# Fitting a minibinder to a barstar family protein

An acidic surface poses a chemical problem: its carboxylates are well solvated, and a partner must compensate for any water it displaces. The target here, a barstar family protein from Pinirhizobacter, offered a site combining acidic helices with largely hydrophobic strands.

Target sequence: MNIPLEDFDLRDTTQSGTYVVDPTDMDRLAADGAAARLHIARVDLAQCRDKACLLKRLSGALGFDPASGSNWDNLQSQLHDLGWLDGDGYVVLLDHSDEIQGAAEDDLDDALDIFDEAGEFWRSRKVPFWTFMAMSTSRVSVA

Starting binder, 83 residues: SPRFEELSEEDKEFVRKMDRTIRIGRKSGLSEENKKLLKTIRRFKIYHPPSPNFEELLEEFREEYKKEVEELLKVVEEKEAAQ

Folding the sequences together gives this model.
């Protein structure tokens, strides 16, 4: 288990950001986000093994035009313009990420940085933007 | 975060330096070596969110990377000031 998700208040923008969580928390995070009146975007990354698949799945889950979501710059710009989505903020849930972590680690890291930047963008506007990525019980060591 | 407030002042300051380095560094034209260090800092922050053992992990990371983080922060702040 990576880290227990004990005390996040999903409306508290001082905590909002990008986090790795246990897969068993994903349904609860979706329910808590909905109860907090946040827009829930759930991205299923099962069998996703490269950048093109990742961009397609992210764009699909967020309602972006699949043809226009083909690079990181477009994704970053689209994440700054989410006004058509209902809700008082956003929760992005990246599910089944173990395979793409193994197959395209650098591309997944690039996507996570873009979502973390989006979190900073929305936090400066007092809007919670959360990204939670489910990973199995192993932690990635930094050292 | 409640776990952030429980950190020592030294650890809190280091977390603030990492956060600032990441924020400014996204906008900076960095060498490949500094881009790699920035990625290392981001991975630590994302893969080790607040937890019962976060303080121990943070102190280990600080002992290993404090100098490099402070040097990178100086680089990104200089680039920001030149904008």
């Amino acid at each position: 288990m990576n880290i227990p998700l004990e005390d996040f208040d999903l409306r508290d923008t001082t905590q909002s950001g990008t986090y790795v969580v246990d897969p068993t928390d994903m349904d609860r995070l979706a329910a808590d986000g909905a109860a907090a009146r946040l827009h829930i975007a759930r991205v299923d990354l099962a069998q996703c093994r490269d950048k093109a698949c990742l961009l397609k799945r992210l764009s699909g889950a967020l309602g972006f035009d699949p043809a226009s979501g083909s690079n990181w710059d477009n994704l970053q710009s689209q994440l700054h313009d989410l006004g058509w989505l209902d809700g008082d903020g956003y929760v992005v849930l990246l599910d089944h990420s173990d395979e793409i972590q193994g197959a395209a680690e650098d591309d997944l890291d690039d996507a996570l940085d873009i979502f973390d930047e989006a979190g900073e963008f929305w936090r400066s506007r007092k809007v919670p933007f959360w990204t939670f990525m489910a990973m199995s019980t192993s932690r990635v060591s930094v050292a | 975060s409640p776990r952030f407030e429980e950190l020592s002042e030294e650890d809190k300051e280091f977390v603030r330096k990492m956060d600032r380095t990441i924020r400014i560094g996204r906008k900076s034209g960095l060498s490949e070596e500094n881009k790699k260090l920035l990625k290392t800092i981001r991975r630590f922050k994302i893969y080790h969110p607040p937890s019962p053992n976060f303080e121990e992990l943070l102190e280990e990371f600080r002992e290993e990377y404090k100098k490099e983080v402070e040097e990178l922060l100086k680089v990104v702040e200089e680039k920001e000031a030149a904008q």

Every structure, gain, loss and tie described here was a computational estimate, not a measurement. Each variant was made from the running best, initially the starting binder, and its substitutions were carried forward only if it improved on that design.

## The acidic helix and the target's tail

The first variant, arginine 26 to histidine with phenylalanine 61 to leucine, was a much weaker predicted binder than the running best. Arg26 had formed salt bridges with the target's Asp113 and Asp116 and lain against Glu117, while Phe61 had touched Val142 in the target's tail. Histidine is shorter and mostly uncharged, but no reliable binding pose emerged to show which change mattered.

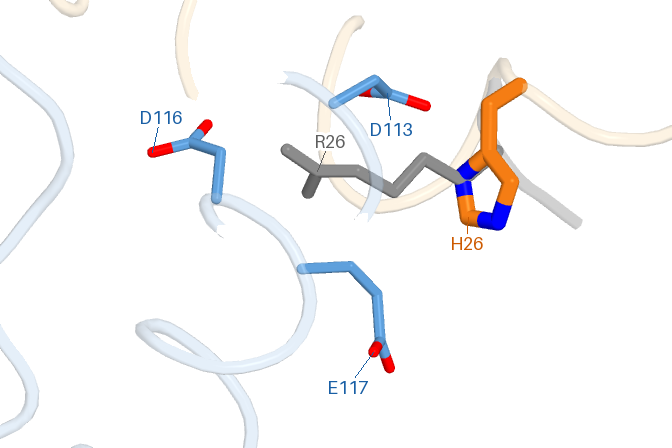
Arginine 26 to histidine, overlaid on the earlier pose near Asp113, Asp116 and Glu117, with old side chains gray, new ones orange and target residues blue. These views use one predicted model apiece and draw its polar contacts as dashes; a bond that most other predictions lack is treated as absent in the text.

The binder was next changed by serine 1 to aspartate and phenylalanine 61 to glutamine, and a large predicted impairment followed. Ser1 had only grazed the target's Gln15. Added negative charge near an acidic protein and a polar replacement for Phe61 were both plausible costs, though the complex was too uncertain to tell.

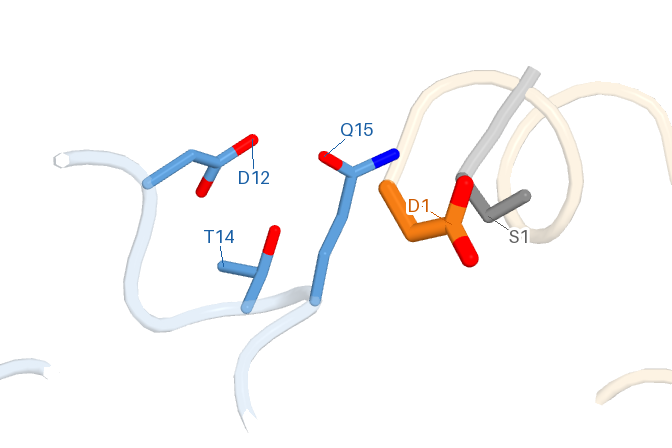
Serine 1 to aspartate, overlaid on the earlier pose near the target's Asp12, Thr14 and Gln15.

## The hydrophobic patch and its flanks

With tyrosine 47 to aspartate, proline 52 to isoleucine and leucine 57 to tyrosine, predicted affinity decreased and the pose became uncertain. Tyr47 had nestled against the target's Val20, Met133, Met135 and Val140 and hydrogen-bonded to Gln101, a setting probably ill suited to a carboxylate. Pro52 had touched the target's Pro4, while Leu57 had no steady partner.

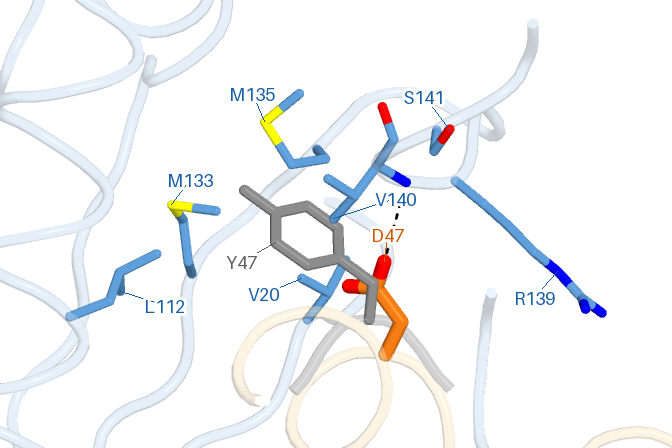
Tyrosine 47 to aspartate, with the target's Val20, Met133, Met135 and Val140.

Where proline 50 to valine and leucine 57 to alanine were made, modelled affinity was preserved. The binder shifted, position 50 traded the target's Tyr19 for Phe8, and the binder's Arg3 lost its salt bridge to the target's Glu6. Position 57 remained off the interface. One hydrophobic contact seemed to replace another.

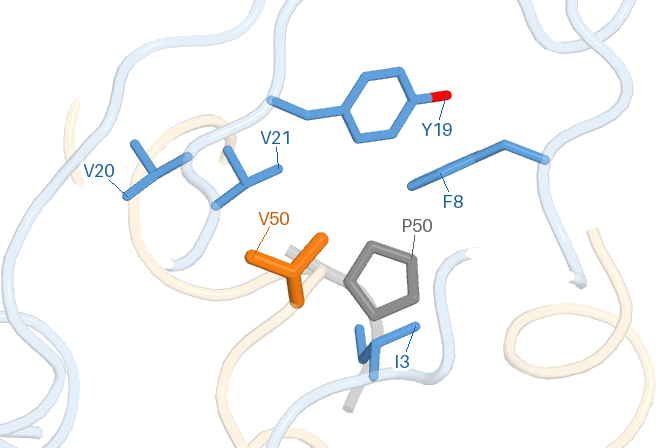
Proline 50 to valine near the target's Phe8 and Tyr19, with the old binder overlaid on the new pose.

The variant combining arginine 26 to tyrosine, histidine 48 to methionine and leucine 57 to aspartate was predicted to be an equivalent binder. Tyr26 gave up the salt bridges but hydrogen-bonded to the target's Asp116 and lay along Glu117 and Glu120, suggesting that a long, neutral donor could serve here. Met48 retained contact with the target's Val142, and Asp57 found no partner. In the shifted pose, the binder's Phe4 and Val15 reached the target's N-terminus, while Arg3 and Lys39 lost salt bridges and Ile46 lost its backbone hydrogen bond.

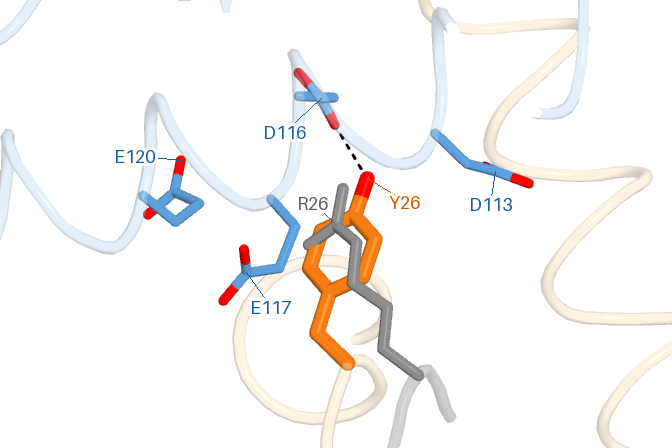
Arginine 26 to tyrosine, with the target's Asp113, Asp116, Glu117 and Glu120.

Changing tyrosine 47 to arginine, proline 50 to valine and phenylalanine 61 to glycine brought a severe predicted impairment, with no dependable pose. Val50 had been tolerated earlier, so suspicion fell on the other two. Arginine put charge where a ring had met hydrophobic residues, and glycine removed Phe61's side chain while probably destabilizing its helix.

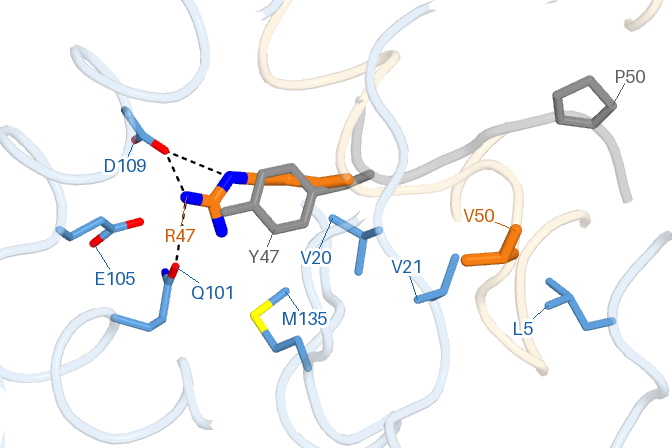
Tyrosine 47 to arginine and proline 50 to valine, with the target's Val20, Val21, Gln101 and Met135.

## The row of carboxylates

For arginine 43 to asparagine, histidine 48 to valine and proline 52 to lysine, computed affinity decreased sharply. Arg43 had bridged the target's Glu105 and Asp109, which a short, neutral amide could hardly reproduce. The contacts of His48 and Pro52 were also at stake, and no trustworthy complex separated these effects.

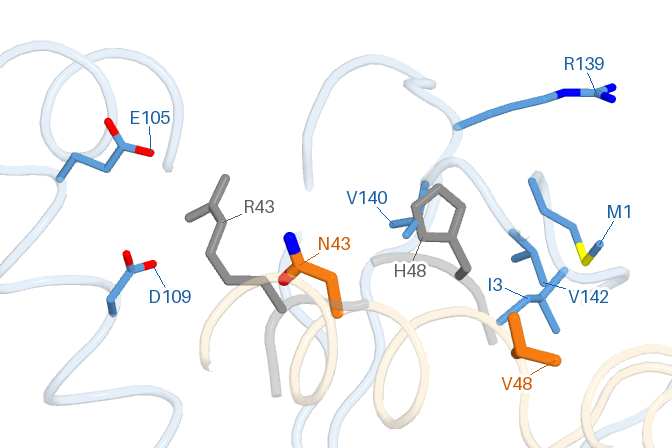
Arginine 43 to asparagine and histidine 48 to valine, with the target's Glu105, Asp109, Val140 and Val142.

Where arginine 26 to asparagine and phenylalanine 44 to tyrosine were made, predicted affinity fell steeply and the pose was unresolved. Asparagine offered neither arginine's charge nor tyrosine's reach toward the target's Asp116. Phe44 had rested on the target's Val142, so the added hydroxyl could also have contributed.

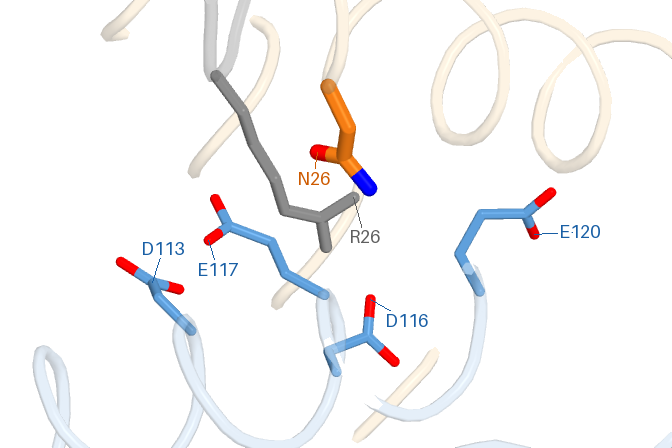
Arginine 26 to asparagine, with the target's Asp113, Asp116, Glu117 and Glu120.

The arginine 42 to histidine and arginine 43 to tyrosine variant was a far weaker binder in the model, without a credible pose. Arg42 had both leaned on and paired with the target's Asp113. Replacing both arginines removed neighboring positive charges that had faced the target's Glu105, Asp109 and Asp113, a likely source of the loss.

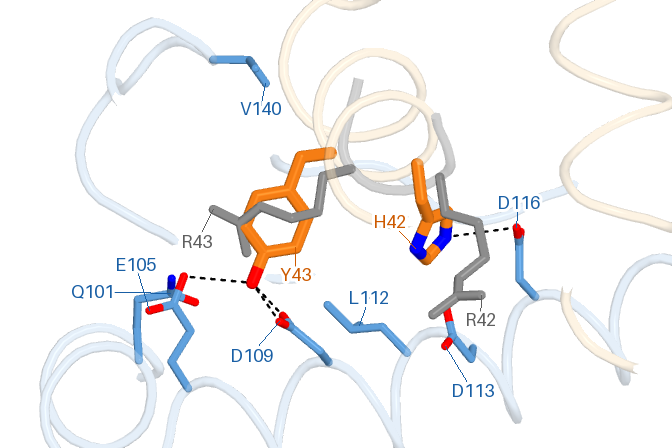
Arginine 42 to histidine and arginine 43 to tyrosine, with the target's Glu105, Asp109 and Asp113.

The binder was then changed by lysine 39 to histidine and arginine 43 to valine. A large predicted impairment followed, and its placement was uncertain. Lys39 had paired with the target's Asp106, so the acidic stretch from Glu105 to Asp109 was presumably left without its counter-charges.

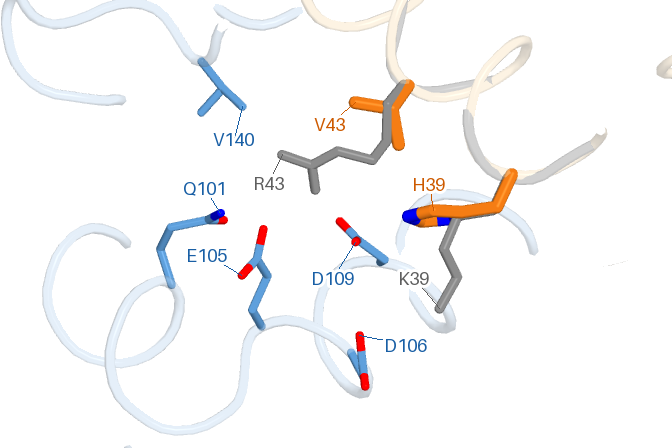
Lysine 39 to histidine and arginine 43 to valine, overlaid on the earlier pose near the target's Glu105, Asp106 and Asp109.

## The end of the binder's second helix and its loop

With tyrosine 47 to leucine, proline 49 to alanine and leucine 57 to methionine, predicted affinity decreased greatly and no convincing pose remained. Leucine is hydrophobic but lacks tyrosine's broad ring and the hydroxyl available to the target's Gln101, hinting that hydrophobicity alone was insufficient. However, Pro49 had also packed against the target's Ile3 and Tyr19.

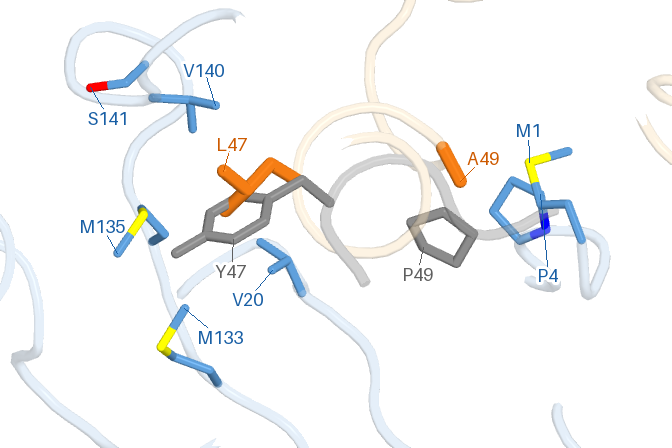
Tyrosine 47 to leucine and proline 49 to alanine, with the target's Pro4, Val20, Met133 and Met135.

Where proline 50 to tyrosine and serine 51 to tryptophan were made, computed affinity held level. The binder moved, placing Tyr50 against the target's Val20, Val21, Asp22 and Thr137, and Trp51 against Thr137 and Val140. Their former contacts with the target's Tyr19 and Ile3 disappeared, as did Pro49's with Tyr19. The large rings apparently relocated the packing without improving it.

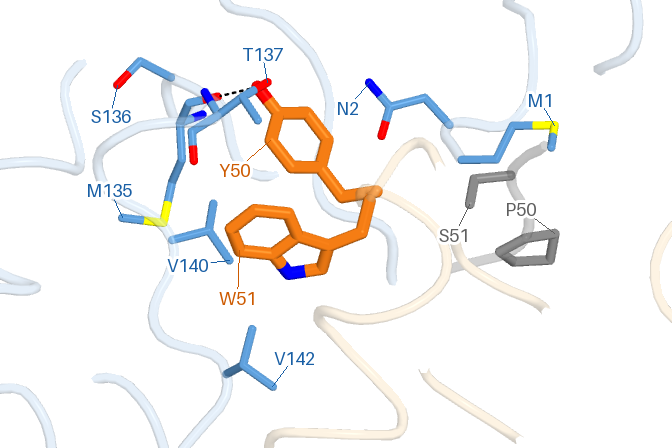
Proline 50 to tyrosine and serine 51 to tryptophan near the target's Thr137 and Val140, with the old binder overlaid on the new pose.

The proline 50 to leucine and serine 51 to valine variant was a stronger predicted binder and became the running best. Leu50 reached both Phe8 and Tyr19 of the target, whereas proline had met only Tyr19 and valine only Phe8. Val51 just brushed the target's Met1, and the binder's Arg3 exchanged its salt bridge for packing against the target's Ile3. Leucine's fit was the likelier explanation, though it was not tested alone.

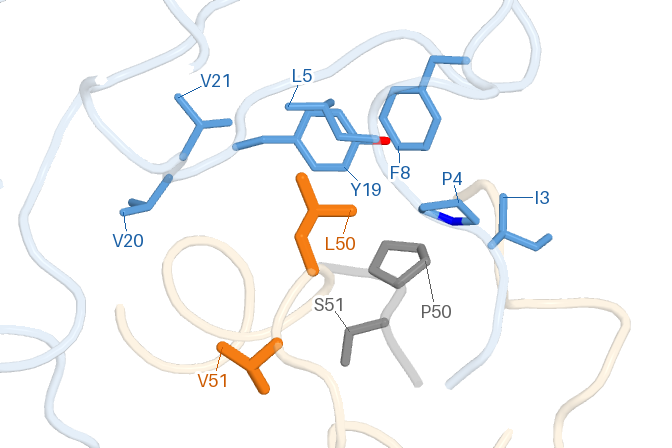
Proline 50 to leucine and serine 51 to valine, with the target's Ile3, Phe8 and Tyr19.

That design was changed by proline 49 to glycine and glutamate 64 to lysine. Predicted enhancement followed, and both were kept. Gly49 nearly lost touch with the target's Tyr19, but Ile46 now packed there and Leu50 gained the target's Phe132. A more flexible loop may have let these neighbors settle. Position 64 had no steady partner before or after, although its charge reversal could have favored an acidic target from a distance.

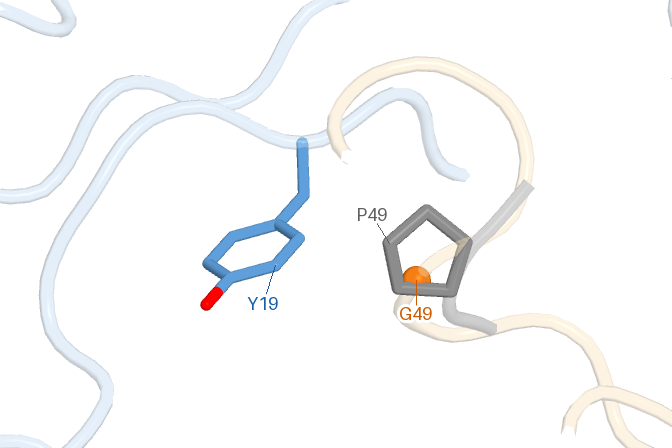
Proline 49 to glycine beside the target's Tyr19.

## Around the target's Leu112 and Asp113

For arginine 42 to alanine with isoleucine 46 to lysine, modelled affinity decreased drastically and the pose became unreliable. Ile46 had packed against the target's Thr18, Tyr19 and Leu112, with a backbone hydrogen bond to Val20. Burying lysine there was probably costly, and alanine gave up Arg42's bulk and charge beside the target's Asp113.

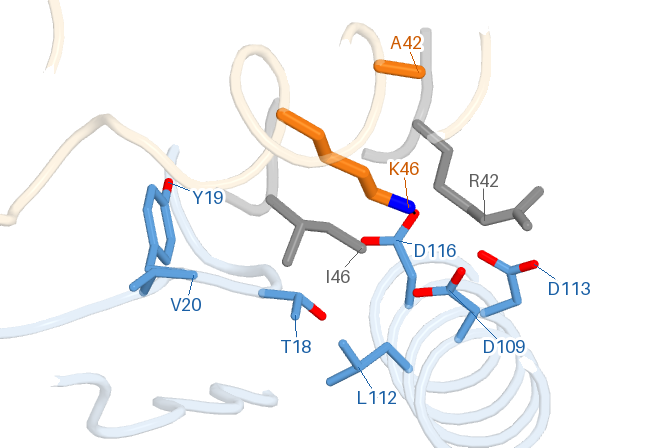
Arginine 42 to alanine and isoleucine 46 to lysine, with the target's Thr18, Tyr19, Val20, Leu112 and Asp113.

Where glutamate 6 to glycine, arginine 42 to leucine and arginine 62 to lysine were made, predicted affinity climbed, giving a new running best. Leu42 surrendered the salt bridge but packed against the target's Asp113 and Asp116. Arg26 added a hydrogen bond to Asp113's backbone, and Ser1 gained a backbone hydrogen bond to the target's Tyr19. Positions 6 and 62 made no steady contact, though indirect effects were possible. Charge at position 42 thus seemed dispensable, perhaps because Arg26 already paired with Asp113.

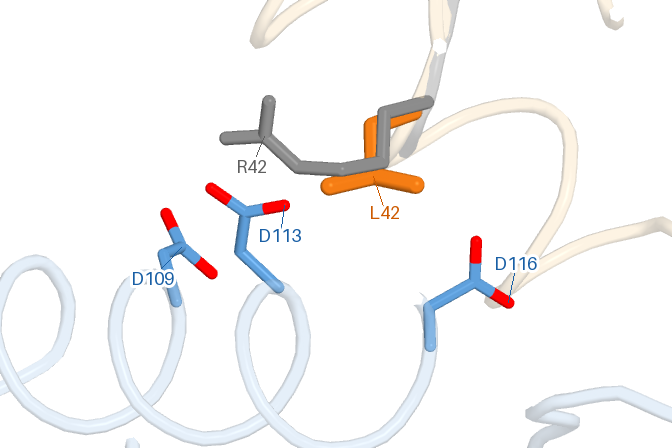
Arginine 42 to leucine, with the target's Asp109, Asp113 and Asp116.

The arginine 26 to asparagine and leucine 42 to methionine variant was a much weaker predicted binder. Met42 kept leucine's partners, whereas Asn26 lost all steady contact with the target's Asp113, Asp116 and Glu117. Ser1's hydrogen bond also vanished. This pattern pointed to position 26, without excluding a cost from methionine.

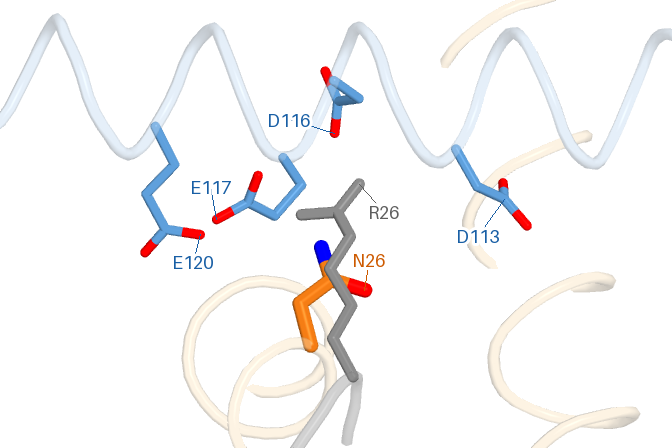
Arginine 26 to asparagine, with the target's Asp113, Asp116, Glu117 and Glu120.

## What this target wants

The best design overall carried Gly6, Leu42, Gly49, Leu50, Val51, Lys62 and Lys64. It had a confidently modelled interface and was predicted to bind far better than the starting binder.

Final sequence: SPRFEGLSEEDKEFVRKMDRTIRIGRKSGLSEENKKLLKTILRFKIYHGLVPNFEELLEEFKEKYKKEVEELLKVVEEKEAAQ

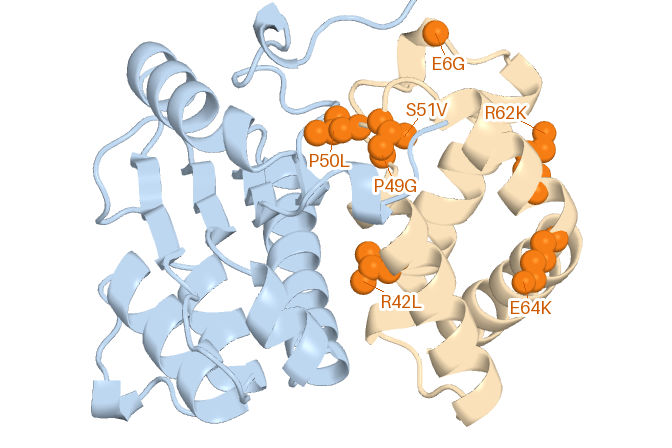
The final complex, with the target pale blue, the binder pale orange and the substituted side chains as orange spheres.

The predictions favored long, positive side chains along the acidic helices: the binder's Arg26 at the target's Asp113 and Asp116, Lys39 at Asp106, and Arg43 at Glu105 and Asp109. Tyrosine was tolerated at position 26 in a shifted pose, and leucine suited position 42. Against the strands, they favored the binder's Ile46, Tyr47 with its ring and hydroxyl, and Leu50 beside a flexible Gly49, reaching the target's Phe8, Tyr19 and Phe132.

Because substitutions came in groups, the cautions remained inferences. The predictions argued against short side chains at binder position 26, loss of charge at 43, new charge at 46 or 47, and replacement of Phe61. Aromatic bulk at 50 and 51 brought no predicted gain.